The surface of RecF covered in this nanobody design run was mostly helical, with contributions from several loops and a short stretch of strand. RecF is a DNA replication and repair protein, and this version came from Pseudoalteromonas atlantica.

Target sequence: MKLDSVQIRNLRNLQHVTFKPSHGVNFILGINGSGKSSILEAIHYLGFGRSFRTSKHKNVIQNEQESFTVFCECLEDSTTQRLGLSRSINDTVSVSINGIKGNKVSDLVSLLPVQIFTPQSSDILLGAPKLRRKYIDWCLFHVEHSFLTCSNAYSRLLKHNNALCRKQQVGYANPQRVYWTDLLAQYGSELTEFRNAMMTRLIPLITSNLAQFLPEFCVEISYYRGWEKGLELNEALTKSADRDYKNGYISVGPHKADVRFKISGKPAQEVLSRGQLRMLVAALQLATTQCLMSYTQKTCIFLLDDVGAELDAAKREVFIDRLLESNTQLFVTAIEEHQLEFIDKYQNKKMFHVEHGQVREES

Starting nanobody: EVQLVESGGGLVQPGRSLTLSCAASGFTFSEYDYSWYRQAPGKQRELVAYIYGGSTLYADSVKGRFTISRDNAKNSIYLQMNSLRPEDTALYYCAAETTWLFEGTEPYDYWGQGTQVTVSS

Computed backbone of the complex, before any changes:
């Protein structure tokens, strides 16, 4: 779905903002502190149920206000969808889909595939394996209908199996532990099959994008599933059982998975400069956008925060061009118009100016 | 304050049915996934049923006999228990947990006090 209109209330310095974006590319100009990143944060909240800038919802609510609201109208197959999210200081969340309340945040998020590129996006590479698992799982969430159910079931079973390990550690054996471990293996194997299939789809796309963004490097991409090659997961769980019970946790499985990026046998983050790491992240996120379009025909909404600081002019243009080729609706923030000198070539575009939390469309 | 209050437990003969209810208050009902757990005397707490959106997961021992459901308008979760057996005797707990998928923080969960189900002749 593409956004036809956006309304934002009481979000940071945005008291009441309404604008009608282009289905193509939307350029949002403003000085630091004007509210341009807060516009991206509002759209991001619709696609993730959370902020990319803070984990604390109170920091997103405008000073002295009780809540914020983000509302949009979207076009899907000539039918207008009306989507809204409100979050209060007391952490009450309200989701509205076509005037019907009581929906889950995940119901809203499933309708609006959103990705964001920020100065912090390099954390995918520099951070813990959890962030790389989230990268894969975002794509699976939007592409594979059964993924979320499997992922949540595995997480609950892992929590339960870890609790059984802690009880065994203090001498309380559960006679049903084999049943629960076998069930963990069943869902863990299914989760791993989803991730293996997704990596098979993503690796060629990432590799192709890297030929364009980092042609001077050969980046080796591999997926570690979280346990020893050559074993079924139930065999790996059995092999580690005595250690797991002594240590009080399950040490093998898809919760230990990782995506590894290497250049000449070394971790890519040890070889690449900060600017080169940002290009690797761009290649990763372009690949998930391409995968989403290829397998679901869904439109991705893509947010580029502070594009002038993150990418040089040539790389910005290539990245935007490749995203638009994937039928992506773009929102790009910049401080100065000269950072966007290439924009004249885009026919389906709009420019917005942000000053003191007010948004004005350039005629 | 978040509260989960179970009801509907009691003493029942084998083969009969019970419906457990769990009323939720103090939070946005739609933000959470819900589950029923049970704990028999001298045993560990075990997952009985889990509901996530329109999807469900059941323990093997209750598949085909128990059905979890929810009513968003009443902020309530139900466990329909059919063909009850003596081994279903336990303290049954309702639990709420945040949806894990996009949470950047640790999941948090809430538990009810439990309602006793006793299946005996």
């Amino acid at each position: 779905m593409k956004l036809d209109s956006v309304q934002i209330r009481n979000l940071r310095n945005l008291q009441h903002v309404t604008f009608k974006p282009s289905h193509g590319v939307n350029f949002i100009l403003g000085i630091n502190g004007s509210g341009k990143s807060s516009i991206l944060e509002a759209i991001h909240y619709l696609g993730f149920g959370r902020s990319f800038r803070t984990s604390k919802h109170k920091n997103v609510i405008q000073n002295e206000q009780e809540s914020f609201t983000v509302f949009c109208e979207c076009l899907e197959d000539s039918t207008t969808q009306r989507l809204g999210l409100s979050r209060s200081i007391n952490d009450t969340v309200s989701v509205s889909i076509n005037g019907i309340k009581g929906n889950k945040v995940s119901d809203l998020v499933s309708l609006l595939p959103v990705q964001i590129f920020t100065p912090q996006s390099s954390d995918i590479l520099l951070g813990a394996p959890k962030l790389r698992r989230k990268y894969i799982d975002w794509c699976l969430f939007h592409v594979e209908h059964s993924f979320l159910t499997c992922s949540n079931a595995y997480s609950r079973l892992l929590k339960h199996n870890n609790a059984l390990c802690r009880k065994q550690q203090v001498g309380y054996a559960n006679p049903q532990r084999v049943y629960w471990t076998d069930l963990l293996a069943q869902y863990g194997s299914e989760l791993t099959e989803f991730r293996n299939a997704m990596m098979t789809r993503l690796i060629p796309l990432i590799t192709s994008n890297l030929a364009q963004f980092l042609p001077e490097f050969c980046v080796e991409i591999s997926y570690y599933r979280g346990w020893e090659k050559g074993l079924e997961l139930n065999e790996a769980l059995t092999k580690s059982a005595d250690r797991d019970y002594k240590n009080g946790y399950i040490s093998v499985g898809p919760h230990k998975a990782d995506v590894r990026f290497k250049i000449s046998g070394k971790p890519a983050q040890e070889v690449l400069s900060r600017g080169q790491l940002r290009m690797l992240v761009a290649a990763l996120q372009l690949a998930t956008t391409q995968c989403l379009m290829s397998y679901t025909q869904k439109t991705c909404i893509f947010l580029l925060d502070d594009v002038g600081a993150e990418l040089d002019a040539a790389k910005r243009e290539v990245f935007i061009d490749r995203l638009l080729e994937s039928n992506t609706q773009l929102f790009v923030t910049a401080i100065e118009e000269h950072q966007l000198e290439f924009i004249d070539k885009y026919q389906n575009k709009k420019m917005f100016h942000v000053e003191h939390g007010q948004v004005r469309e350039e005629s | 304050e978040v509260q989960l209050v179970e009801s509907g437990g009691g003493l029942v003969q084998p083969g009969r049915s019970l419906t457990l209810s769990c009323a939720a208050s103090g939070f946005t009902f739609s933000e959470y996934d819900y589950s029923w757990y049970r704990q028999a005397p001298g045993k560990q707490r075990e997952l009985v049923a889990y509901i996530y959106g329109g999807s469900t997961l059941y323990a093997d021992s209750v598949k085909g006999r128990f059905t979890i459901s929810r009513d968003n308008a009443k902020n309530s979760i139900y466990l329909q228990m059919n063909s009850l057996r003596p081994e279903d005797t336990a303290l049954y707990y309702c639990a709420a947990e945040t949806t894990w998928l996009f949470e950047g923080t640790e999941p948090y969960d809430y538990w009810g006090q439990g309602t006793q189900v006793t299946v005996s002749s």

Every structure and effect on binding here is a prediction model's educated guess, and none was measured. Residues are numbered sequentially along each chain, without an antibody numbering scheme.

A script chose the mutations and applied each set to the running best. At first that was the starting nanobody, which could not be placed on RecF with any confidence.

## Design 1: T28N/Y52T

These mutations swapped a small polar residue in CDR1 and removed an aromatic ring from CDR2, neither of which had a reliable partner. T28N/Y52T had no predicted effect on binding. The nanobody's placement remained uncertain, and the starting sequence was kept.

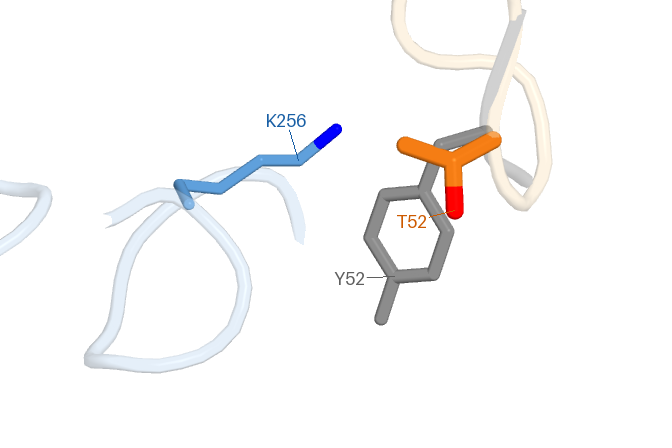
Y52T near target K256, with the old binder laid onto the new pose and, as in all close-ups, the old side chain gray, the new one orange and target residues blue. Throughout, dashed lines are the polar contacts of just the one model drawn; the text goes by what most predictions agree on, which may be fewer bonds.

## Design 2: E31D/Y58L

E31D shortened an acidic side chain in CDR1, and Y58L replaced a CDR2 tyrosine, again with no dependable contacts to start from. The computed effect on binding was neutral. No convincing complex emerged, so both were dropped.

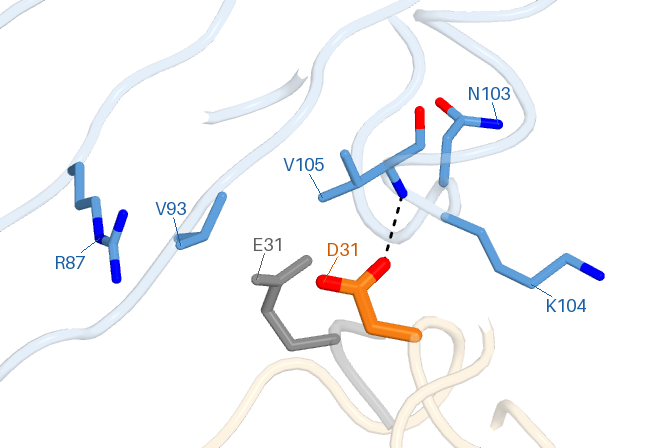
E31D beside target R87, V93, N103, K104 and V105.

## Design 3: G54D/P107S/Y108T

This set added an acid to CDR2 and took a proline and a tyrosine out of CDR3, all at positions with unknown partners. It left the binder no more or less sticky in the model. Although its placement was still unresolved, this design was carried forward as the running best.

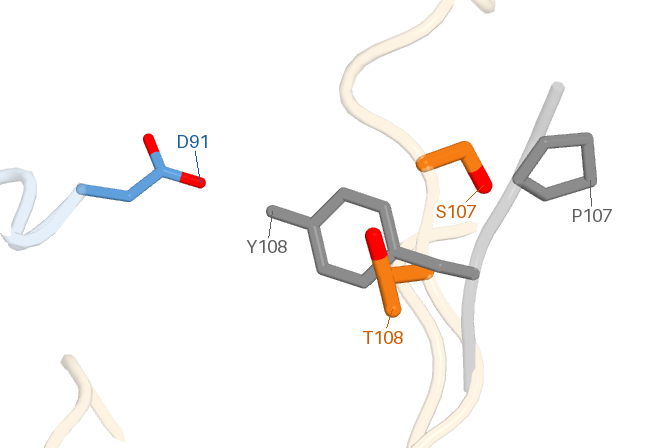
Y108T and P107S with target D91.

## Design 4: E31K/Y50E/A59T/T99Y

Here CDR1 had a charge reversed, CDR2 gained an acid and a threonine, and CDR3 gained a ring. None of the old residues had trustworthy contacts. The variant was predicted to preserve the same poor affinity. With no settled interface to interpret, it was set aside.

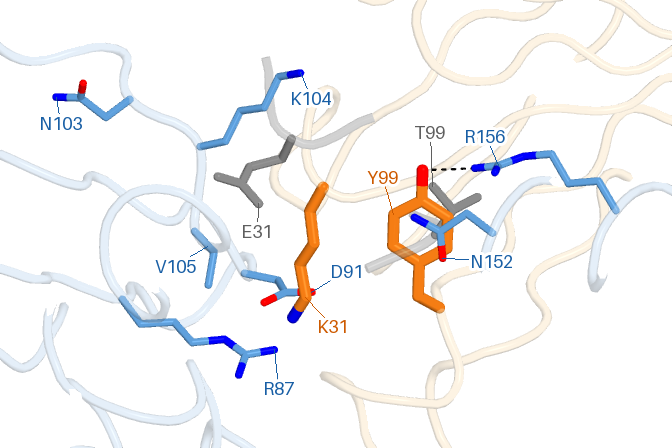
E31K and T99Y with target residues including R87, K104, N152 and R156.

## Design 5: Y50L/D54G/L101F/F102E/E103S

In the still unplaced binder, CDR2 received a leucine and recovered its original glycine, while the phenylalanine and glutamate of CDR3 each moved one position earlier. Bearing these substitutions, the binder was expected to bind more strongly, and it became the running best.

A defined interface appeared. Binder F101 rested against target V109 and F141, binder E102 formed salt bridges with target R50 and K134, and binder L50 lay against target R156. G54 and S103 found no lasting partners. The shift plausibly matched the ring to a hydrophobic patch and the acid to its basic rim, though no single mutation could be credited.

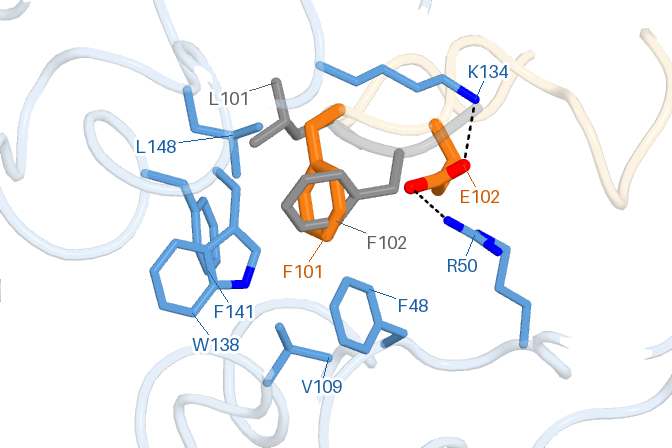
L101F and F102E among target residues including R50, V109, K134 and F141.

## Design 6: W100F/E102Y/E106W

This design shrank binder W100, which had touched target F48, V105 and V109. It also put rings in place of the salt-bridging E102 and of E106, which had no regular partner. Predicted recognition of RecF was poorer than in the running best.

The binder lost its defined placement, and the set was discarded. Giving up the salt bridges while trimming a hydrophobic contact may have been too costly, but the bulky W106 could also have contributed.

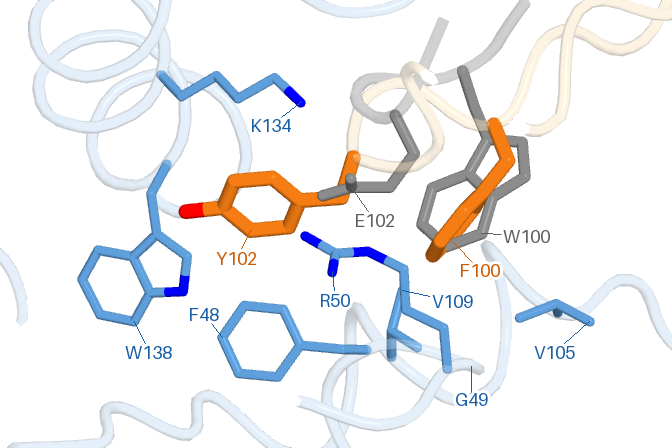
W100F and E102Y with target residues including F48, R50, V109 and K134.

## Design 7: F101Y/E102T/S107D

F101Y added a hydroxyl to the ring touching target V109 and F141, E102T removed the acid paired with target R50 and K134, and S107D charged an unengaged position. Together they weakened modelled binding and were not kept.

Once more the complex became uncertain. A buried hydroxyl or the lost salt bridges could explain this, but their effects were not separated.

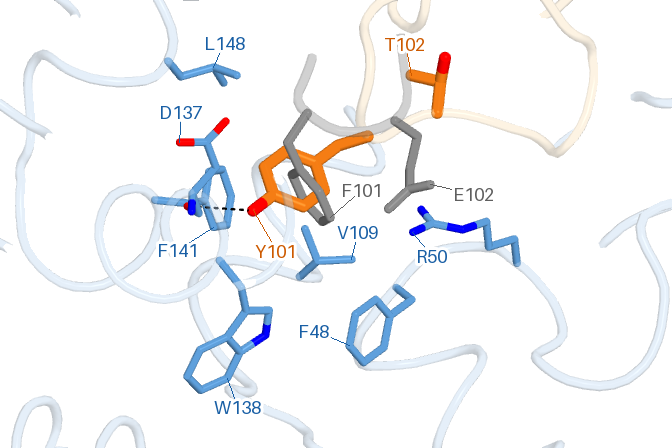
F101Y and E102T with target residues including R50, V109, W138 and F141.

## Design 8: S30N/T99I/W100D/F101W/E102F

Binder S30 had only grazed the target loop from G102 to K104, and binder T99 had touched target N152 and R156. W100 and F101 had covered the hydrophobic patch, with E102 at its rim. The predicted effect of replacing all five was favorable, giving a new running best.

The acid and a ring traded roles. Binder D100 took over the salt bridge to target R50, while binder F102 settled against target F48, W138 and F141. Binder W101 reached target F141 and L148, I99 added target S155, and N30 hydrogen-bonded to the backbone of target G102. Unlike designs 6 and 7, this one supplied a new partner for R50 when it removed E102, which may be why it fared differently.

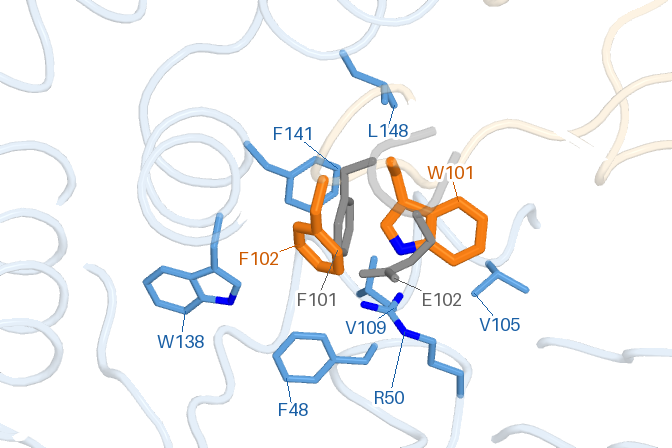
F101W and E102F with target residues including F48, W138, F141 and L148.

## Design 9: N30S/L50M

N30S reverted the residue bonded to target G102, and L50M put a more flexible side chain where leucine had met target R156. In the model, the pair made the binder slightly less sticky, and it was dropped.

Binder S30 merely brushed the target loop. M50 kept the contact with target R156 and binder Y52 joined it, but binder E97 lost a backbone hydrogen bond to that arginine. The two missing hydrogen bonds might account for the small decline.

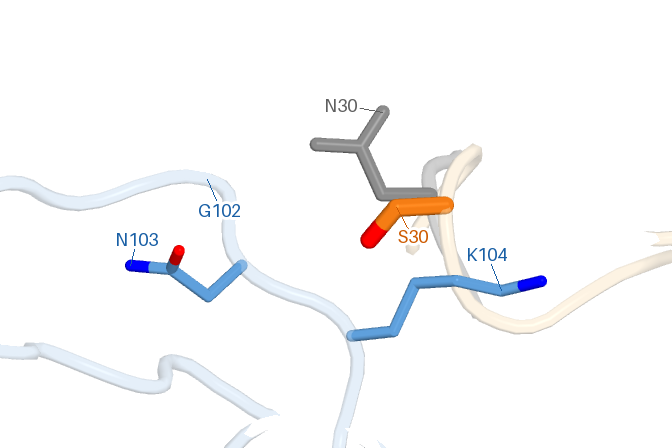
N30S beside target G102, N103 and K104.

## Design 10: T105R

This lone mutation placed a long, positive side chain at a CDR3 position that had made no consistent contact. It came out as roughly affinity-preserving in the prediction, and the running best stood.

Binder R105 formed a salt bridge with target D91 but also approached target R87, so attraction and repulsion may have cancelled.

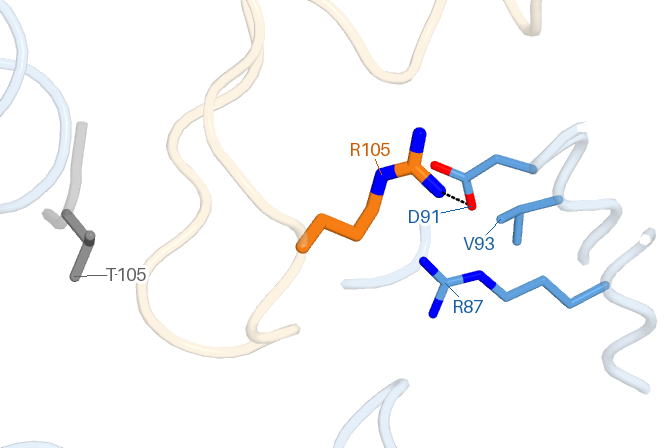
T105R near target R87, D91 and V93, with the old binder laid onto the new pose.

## Design 11: T105E/E106T/S107T

None of these three CDR3 residues had held steadily to RecF. With the acid moved one position earlier and two threonines after it, the binder was predicted to bind far more strongly, and it became the running best.

Binder T106 met target S155 and T107 skimmed target K159, while E105 stayed free. Elsewhere, binder D60 and S61 engaged target Q176, and W101 hydrogen-bonded to the backbone of target F48. Binder E31 and E97 lost contacts with target V105 and R156, respectively. The modest local contacts did not explain so large a gain, which may instead have reflected a reseating of the whole nanobody.

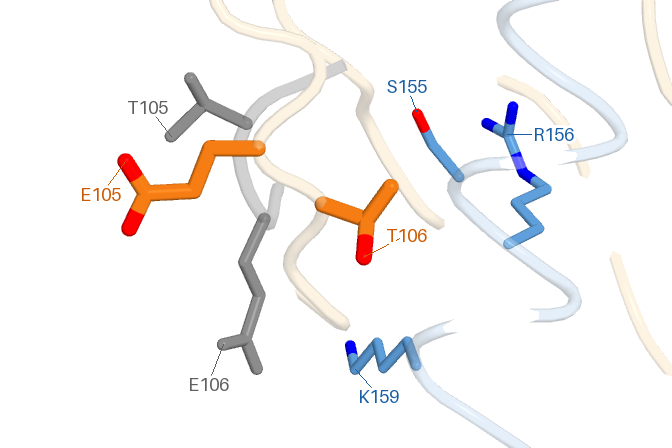
E106T and T105E with target S155, R156 and K159, the old binder laid onto the new pose.

## Design 12: A59H

Binder A59 in CDR2 had tucked its methyl group against target W180. In the A59H variant, computed recognition was far poorer than in the running best, so alanine stayed.

The histidine touched both Y179 and W180 on the target, but neighboring binder D60 lost its hold on target Q176. Binder R45 also lost its backbone hydrogen bond to target K167, although binder Q44 and E31 gained bonds. The larger side chain probably wedged apart a close fit.

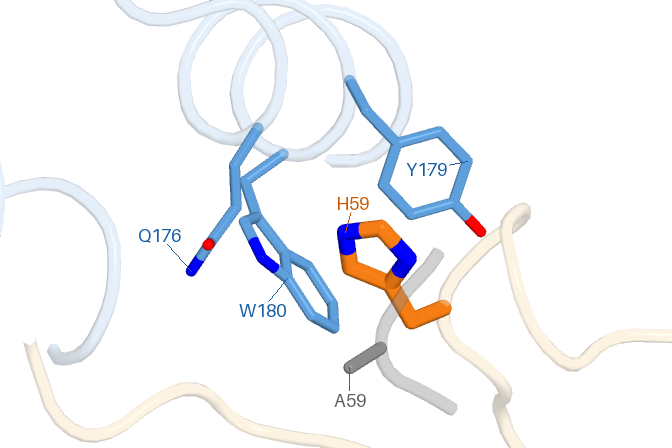
A59H with target Q176, Y179 and W180.

## Design 13: L50F/F102Y

Binder L50 had leaned on target R156, while binder F102 by now touched target F48, R50, K134 and W138. L50F/F102Y improved predicted binding and was carried forward.

Binder F50 stayed against target R156, and Y102 kept its predecessor's partners except W138. Target R156 gained a hydrogen bond from binder Y37 while losing contacts with binder D33 and I99, and binder T106 reached target K159. An aromatic face can suit arginine's flat, charged tip, and tyrosine may suit the boundary between hydrophobic and basic residues. Either could have driven the gain.

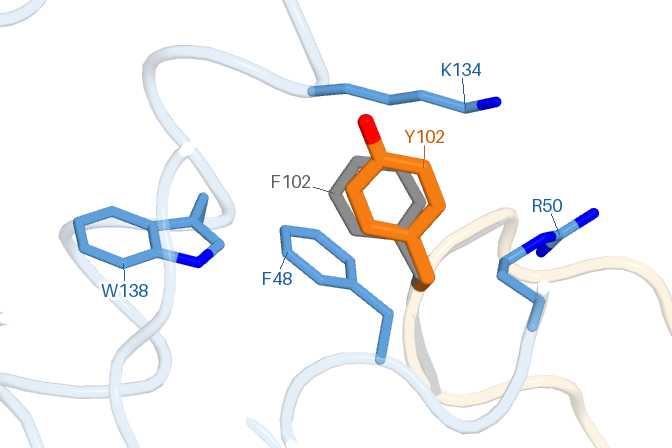
F102Y among target F48, R50, K134 and W138.

## Design 14: E31H/T106Q

Binder E31 had lightly brushed target residues 93 to 95 and 102 to 104, and binder T106 had rested on target K159. The modelled effect of E31H/T106Q was detrimental, and the pair was rejected.

Binder H31 only grazed target V93 and V105, while Q106 touched both target R156 and K159. Binder N30 and D33 gained contacts, but Y37, L47 and S61 lost interactions with target R156, W180 and Q176, respectively. The longer glutamine may have disturbed that network, or removing an acid near target K104 may have hurt.

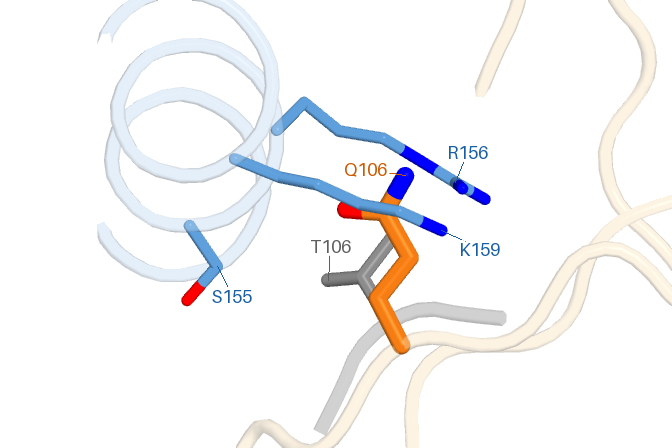
T106Q beside target S155, R156 and K159.

## What the predictions favored

The best design overall was design 13, with a confidently modelled interface and far better predicted binding than the start.

Final sequence: EVQLVESGGGLVQPGRSLTLSCAASGFTFNEYDYSWYRQAPGKQRELVAFIYGGSTLYADSVKGRFTISRDNAKNSIYLQMNSLRPEDTALYYCAAETIDWYSGETTTDYWGQGTQVTVSS

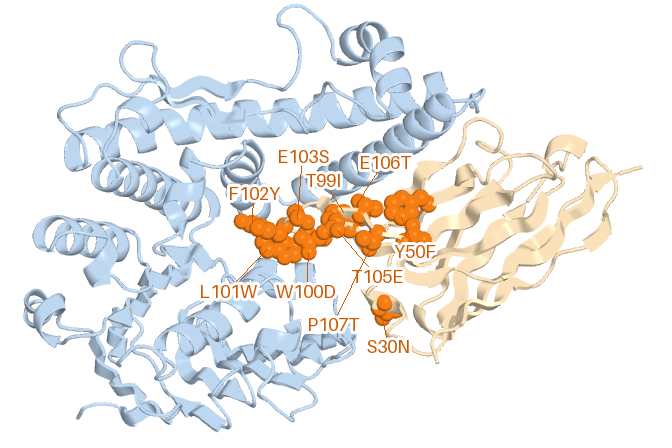
The whole final complex, with RecF pale blue, the nanobody pale orange and side chains that differ from the start as orange spheres.

The predictions favored a CDR3 carrying two aromatic rings beside an acid. Binder W101 and Y102 covered the target's hydrophobic patch around F48, V109 and F141, while D100 paired with target R50. These residues arrived in groups, so the evidence supported the combination more firmly than any one member.

Along the target's helices, R156 was met by an aromatic ring, a hydroxyl and an acid from binder F50, Y37 and E97. Small polar side chains at binder T106 and T108 engaged target K159. The clearest single-position preference was for alanine over histidine at binder 59, against target W180, where a small side chain seemed to let D60 and S61 reach target Q176.

The predictions argued against bulk at binder position 59 and, more tentatively, against large side chains at 106 or leaving target R50 without an acidic partner. They also offered no reward for a new salt bridge that brought like charges together.